Designing a minibinder for a Gemmatimonas protein

A lone arginine stands out at this site, its positive charge set among glycine-rich strands and loops dotted with prolines and aspartates. The target is a carboxypeptidase regulatory-like domain-containing protein from Gemmatimonas, possibly a single domain of it. All structures and outcomes here come from a prediction model, not from measurement, and real binding may differ.

Target sequence: MSATDSSGGSQDYFARIRGTVTRADGASTARAGIGVSCTGSDDQPFGVTADADANGRFEVDLNIPPVFRPLEGPVFACRVLTPYNGLPLVEKTVVIPVGTGTRPVTEVALVIP

Starting binder, 73 residues: MIELPEEISLKELLKIFREYDVEPFFQPLVSEEDIEEGYEKFLYWKKALGAKEAKFYRVEIDGREYPVLIFFR

Modelled complex:
Amino acid sequence: MSATDSSGGSQDYFARIRGTVTRADGASTARAGIGVSCTGSDDQPFGVTADADANGRFEVDLNIPPVFRPLEGPVFACRVLTPYNGLPLVEKTVVIPVGTGTRPVTEVALVIP
Amino acid sequence: MIELPEEISLKELLKIFREYDVEPFFQPLVSEEDIEEGYEKFLYWKKALGAKEAKFYRVEIDGREYPVLIFFR
Repeated sequence: MSATDSSGGSQDYFARIRGTVTRADGASTARAGIGVSCTGSDDQPFGVTADADANGRFEVDLNIPPVFRPLEGPVFACRVLTPYNGLPLVEKTVVIPVGTGTRPVTEVALVIP
Repeated sequence: MIELPEEISLKELLKIFREYDVEPFFQPLVSEEDIEEGYEKFLYWKKALGAKEAKFYRVEIDGREYPVLIFFR
């Protein structure tokens, strides 16, 4: 299987961000929107969205085209954000590893105050 | 209201990223199979991001086409 040959330089960078979103007041976060916005060495954002499940858990896969060059590592600096009705957007910044033949997983917890 | 995606070149897309304060999402919030639910999510995200408008584009990167929804703040 030659699909993982990196010498051609055209393969996506893969990652997964997984975690929870909770509210400080204990209210349900079912179906809360989760956004992930990643930047590498060129300050050009690549973003994706997902929804939290019934338990406030979310999982976001990232397949980042190589034109969005990573930082050394290789890693991306990602803002993980969730909308909060009537209040400022809640976000947390994480540095995530990426792979070309693997999908590294980074765990994140978001708390809506 | 979300319109059908417009084609945009990668060069023009990166110019938008440079010139405007944007939040781009390359997995669209709206699916063709659930347009009404997608519209509610679009309005929710627009409000949450403080966006003044949003544009839906289709861009080719390395021979593959990507949908991208760009919120302009």

That arginine is target R79. The binder lays its first strand against the target's strand at G47, with helices on either side. Each variant is made from the incumbent, the best design so far, and compared with it. Changes are always in the binder, and target residues are marked as such.

1. Q: What does V30N/R64K do, when loop residue V30 has no steady target contact and R64, on the third strand, forms a salt bridge with target D12? A: Predicted binding is much stronger, and this variant becomes the incumbent. Neither new side chain holds a steady contact. Elsewhere, binder F25 gains packing on target G35, binder K41 trades a salt bridge with target D51 for a hydrogen bond to target T49, and binder L29 and Y66 lose their packing. The interface may have settled differently, but neither change can be credited alone.

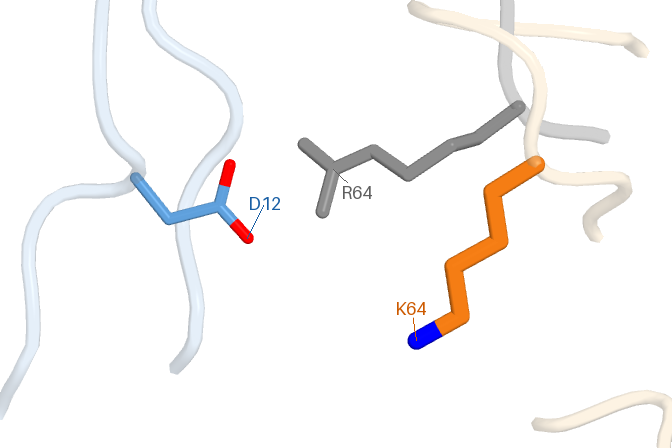
R64K near target D12, with the old side chain gray, the new one orange and the target's residues blue. Throughout, dashed lines are the polar contacts of just the one model drawn; the discussion ignores those that don't recur across predictions.

2. Q: K47 on the second helix and E65 on the third strand both lack steady target contacts, so how does K47E/E65I fare? A: The variant is far less likely to bind, by the model. The new residues also stay off the target, yet binder K41 loses its hydrogen bond to target T49 and binder Y44 leaves target G33. The effect seems indirect, and either change could be responsible.

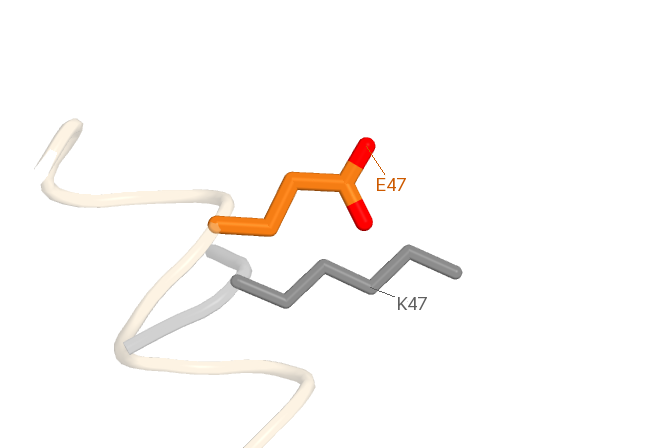
K47E, with no target residue close enough to draw.

3. Q: What about K47E alone, reversing a charge that lies away from the target? A: Predicted binding is about the same, and the incumbent stays. E47 makes no steady contact either. The previous loss therefore probably comes from E65I or from the combination.

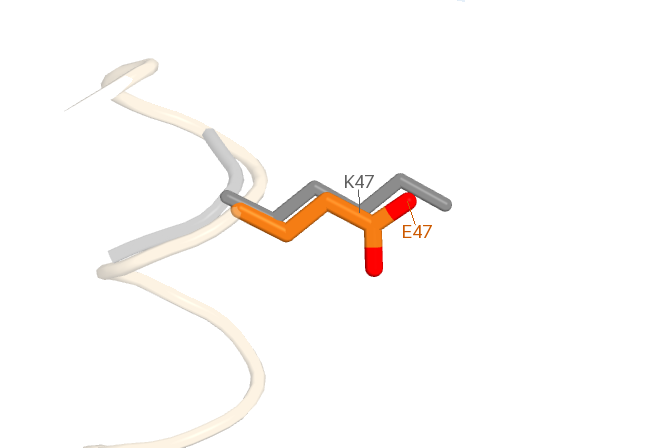
K47E on its own, with no target residue near enough to show.

4. Q: F17, on the first helix, packs against target P45 and F68. What happens with F17L? A: Predicted binding is much weaker. Leucine keeps the contact with target F68 but misses P45. In this version of the binder, the smaller side chain may leave the hydrophobic patch partly uncovered.

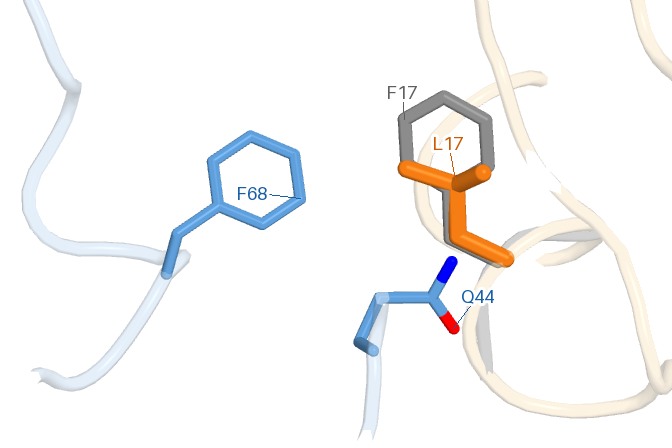
F17L with target Q44 and F68, the old binder laid onto the new pose.

5. Q: How does F17Y/A48D compare, altering both the ring on target P45 and F68 and the second-helix alanine on target P83? A: By the model, it is much less likely to bind. Y17 keeps target P45 but loses F68, while D48 stays on target P83 and adds a backbone hydrogen bond with target N85. Binder Y66 gains target P65, but binder K41 and Y44 lose their contacts with target T49 and G33. Both changes bring polar groups to nonpolar surfaces, and either could be costly.

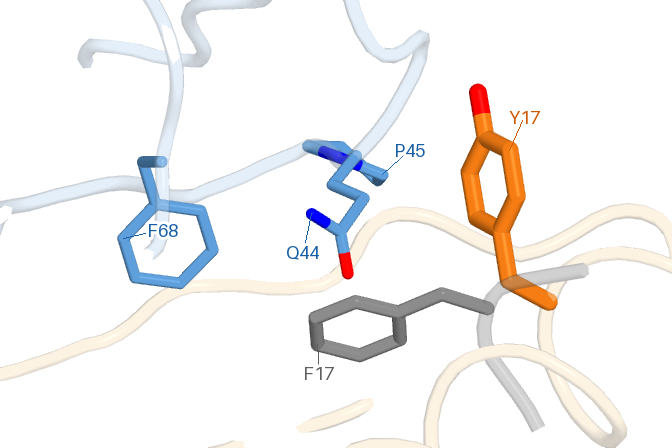
F17Y beside target Q44, P45 and F68.

6. Q: Binder K41 reaches from the second helix to hydrogen-bond with target T49. What follows from K41T? A: Predicted binding becomes much weaker. Threonine packs on target T49 without making the hydrogen bond. It may be too short to replace lysine's polar tip, and its branched side chain is also less suited to a helix.

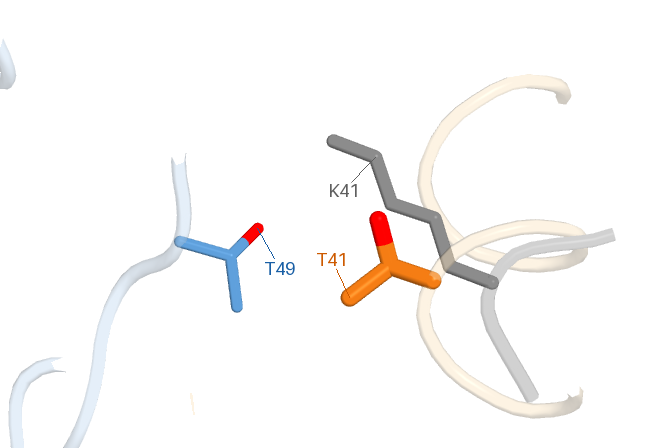
K41T next to target T49.

7. Q: On the first strand, E23 hydrogen-bonds to target S37 and forms a salt bridge with target R79. What is the effect of E23R? A: The variant is far less likely to bind, by the model, which cannot place it on the target with confidence. There are no reliable new contacts to read. Repulsion between the new arginine and target R79 is a plausible cause.

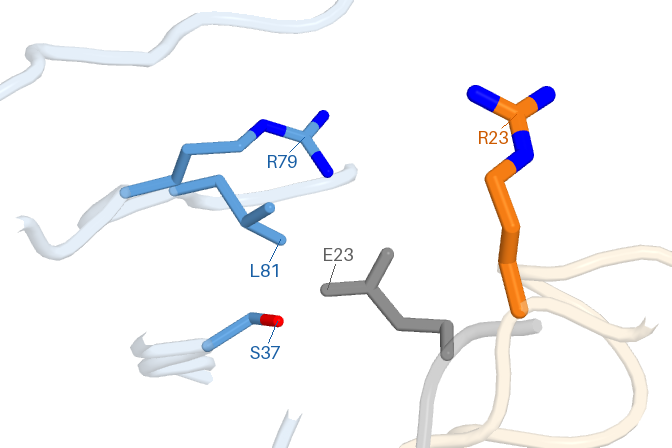
E23R with target S37, R79 and L81.

8. Q: And E23V, which puts a small uncharged side chain where glutamate meets target S37 and R79? A: Predicted binding hardly moves, so E23 is kept. Valine only grazes those target residues. The salt bridge thus appears dispensable, or is offset by valine's liking for strands, and arginine's trouble more likely lies in its charge or bulk.

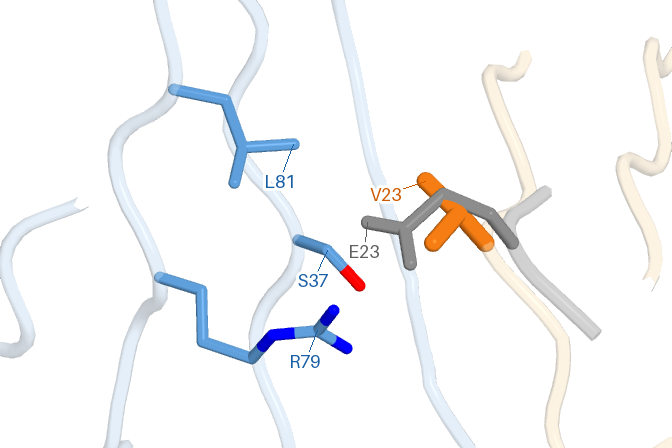
E23V with target S37, R79 and L81.

9. Q: What does E23R/K41N do, replacing both the partner of target S37 and R79 and the lysine bonded to target T49? A: Predicted binding is far weaker, and again no trustworthy pose emerges. E23R does this by itself, so little can be learned about K41N except that it brings no rescue.

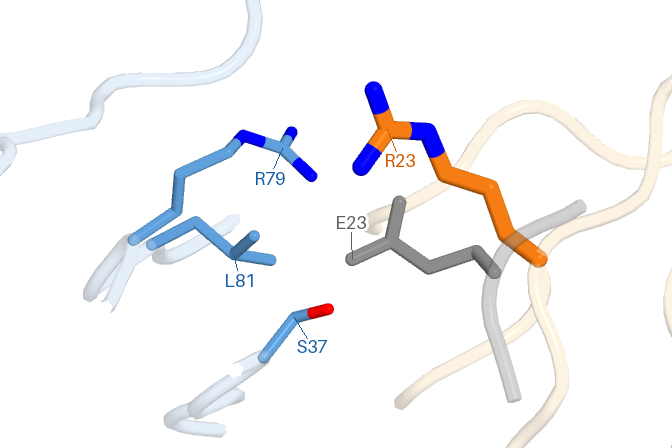
E23R near target S37, R79 and L81, the variant laid onto the earlier design's pose.

10. Q: Binder loop residue D62 sits near the like charge of target D12. How does D62F turn out? A: It is much less likely to bind, by the model. The unfavorable charge pairing is gone and the ring packs on target P66 and V67, so the contacts do not explain the loss. Perhaps the binder's loop needs a polar residue to hold its shape.

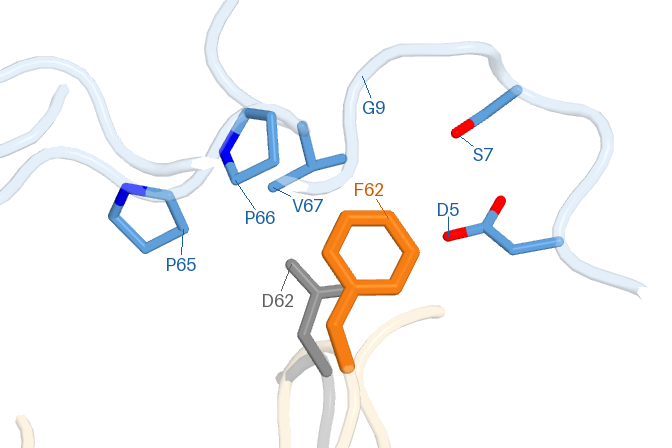
D62F with target P65, P66, V67 and nearby residues.

11. Q: I61, on the second strand, packs on target P65. What comes of I61T? A: The result is much weaker predicted binding. Threonine has no steady target contact. It is branched like isoleucine but smaller and more polar, which probably makes it a poor partner for the proline ring.

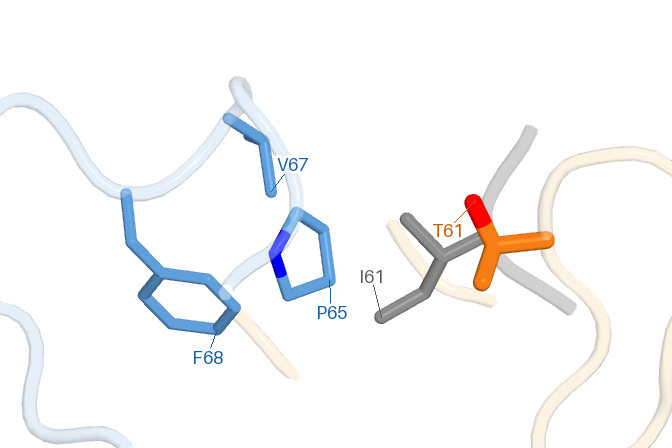
I61T beside target P65, V67 and F68.

12. Q: What does P67I do at a third-strand position with no steady target contact? A: Predicted binding is stronger, and the change is carried into the new incumbent. I67 has no steady contact either. Isoleucine suits strands and restores the backbone NH that proline lacks, so it may firm up the binder's own sheet.

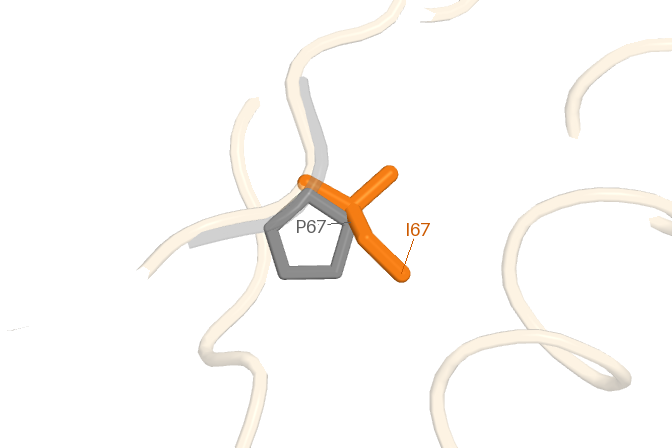
P67I, with no target residue within drawing range.

13. Q: In this incumbent, D62 just brushes target P65 and P66. What about D62E? A: The variant is about as likely to bind, by the model, and is not kept. The longer glutamate packs on target P66 to no evident benefit. Its tolerance fits the idea that this loop prefers a polar side chain.

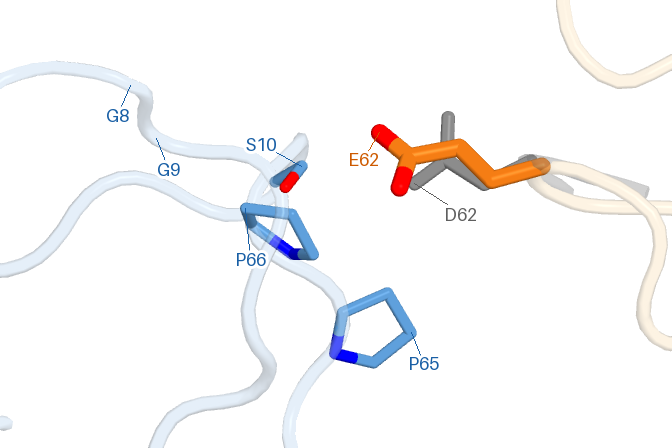
D62E with target P65, P66 and nearby G8, G9 and S10.

14. Q: W45, on the second helix, covers target G33, I34, G35, T49, L81 and P83. What happens with W45Q? A: Predicted binding is far weaker. Glutamine makes only glancing contact with target T49 and P83, and binder Y44 loses its packing and hydrogen bond at target G33. Glycines leave a flat, open surface that a broad ring can probably cover much better than a slim polar chain.

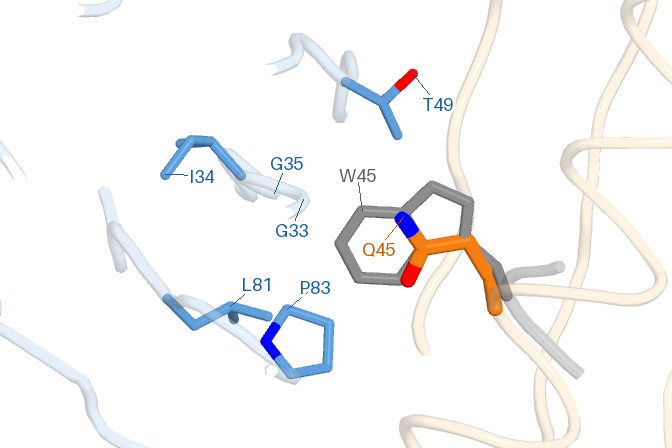
W45Q over target G33, I34, G35, T49, L81 and P83.

15. Q: With I67 now in place, F17 still packs on target P45 and F68. How does F17L fare here? A: This time the variant is more likely to bind, by the model, and becomes the incumbent. L17 packs on target Q44, P45 and F68, and binder R18 gains packing and a hydrogen bond with target Q44. Binder L10 leaves target V67, and binder E23 loses its bond to target S37. Only P67I separates this from variant 4, so it may let the helix seat differently, though variation between predictions could also contribute.

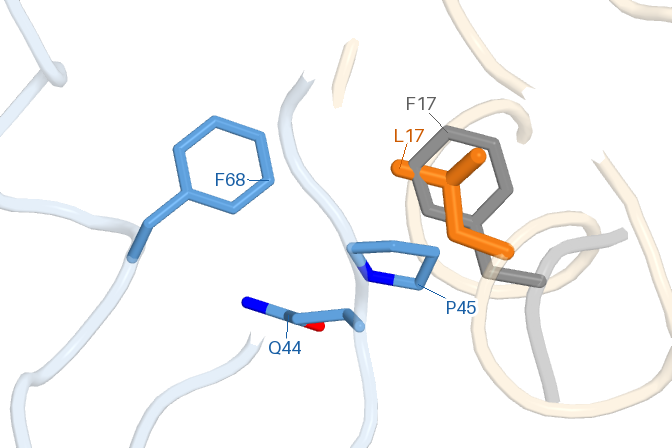
F17L with target Q44, P45 and F68.

16. Q: Binder L49, on the second helix, rests on target L89. What does L49F do? A: Predicted binding is essentially unchanged, and L49 stays. The ring reaches target L81 as well as L89. Leucine seems to supply enough hydrophobic contact here already.

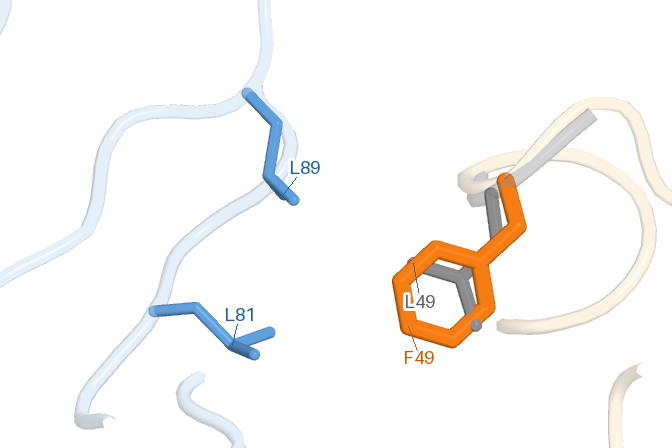
L49F beside target L81 and L89.

17. Q: What is the effect of A48E, where the binder's alanine packs on target P83? A: By the model, the variant is about equally likely to bind, so A48 remains. Glutamate still packs on target P83, perhaps with its charge turned toward solvent. This position can evidently take an acid, although that does not settle aspartate's part in variant 5.

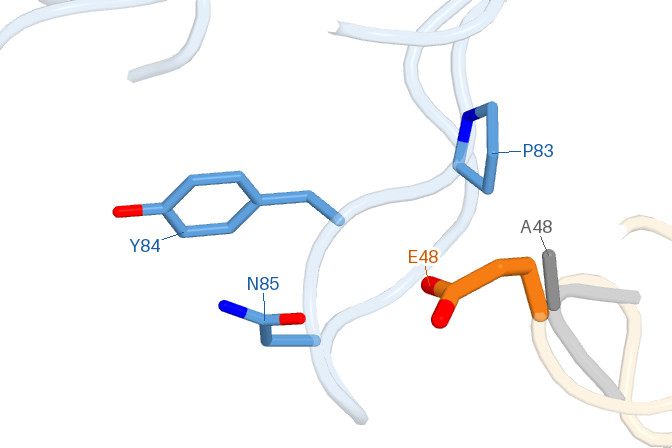
A48E near target P83, Y84 and N85.

18. Q: L17 packs on target Q44, P45 and F68. How does L17N compare? A: Predicted binding is weaker, and L17 is retained. Asparagine hydrogen-bonds to target Q44 and keeps P45 but loses F68, while binder R18 lets go of target Q44. Binder L14 gains a backbone hydrogen bond to target Q44, and binder L10 and E23 regain target V67 and S37. These gains apparently do not make up for what is lost, including nonpolar cover of target F68.

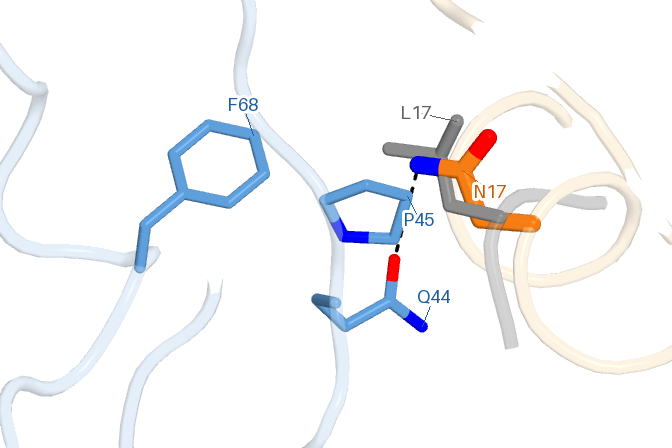
L17N with target Q44, P45 and F68.

The best design overall is variant 15, carrying F17L/V30N/R64K/P67I. Its predicted binding is much stronger than the starting design's, and its modelled interface is confident.

Final binder: MIELPEEISLKELLKILREYDVEPFFQPLNSEEDIEEGYEKFLYWKKALGAKEAKFYRVEIDGKEYIVLIFFR

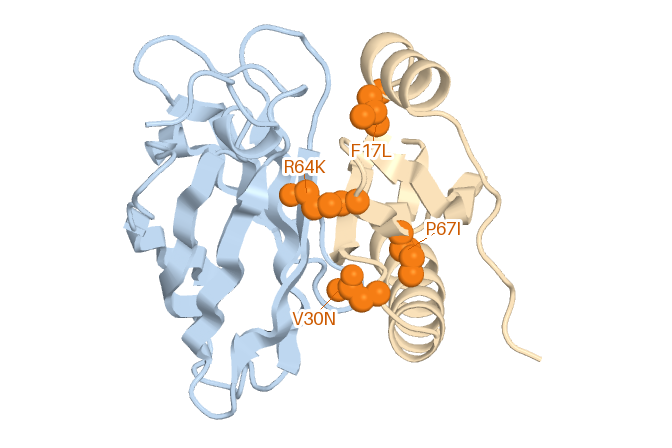
The final complex, with the target pale blue, the binder pale orange and the side chains that differ from the start as orange spheres.

So what does this target want? The predictions favor a binder strand paired with target G47 through the backbone of P24 and F26, with F25 and F26 packing alongside, though these residues are never varied. They favor a broad aromatic at binder 45 over target G33 to G35, L81 and P83, and a hydrophobic side chain at binder 61 on target P65. Binder 17 does best with a nonpolar residue reaching both target P45 and F68, and the choice between leucine and phenylalanine appears to depend on the rest of the binder.

Lysine is favored over threonine at binder 41, although its hydrogen bond is absent from the final model, where binder K64 forms a salt bridge with target D12. Away from the interface, isoleucine is preferred to proline at binder 67. Binder 23 accepts glutamate or valine, and binder 47, 48 and 49 allow some freedom. The predictions argue against arginine facing target R79, phenylalanine at binder 62, and smaller polar replacements at binder 17, 45 and 61.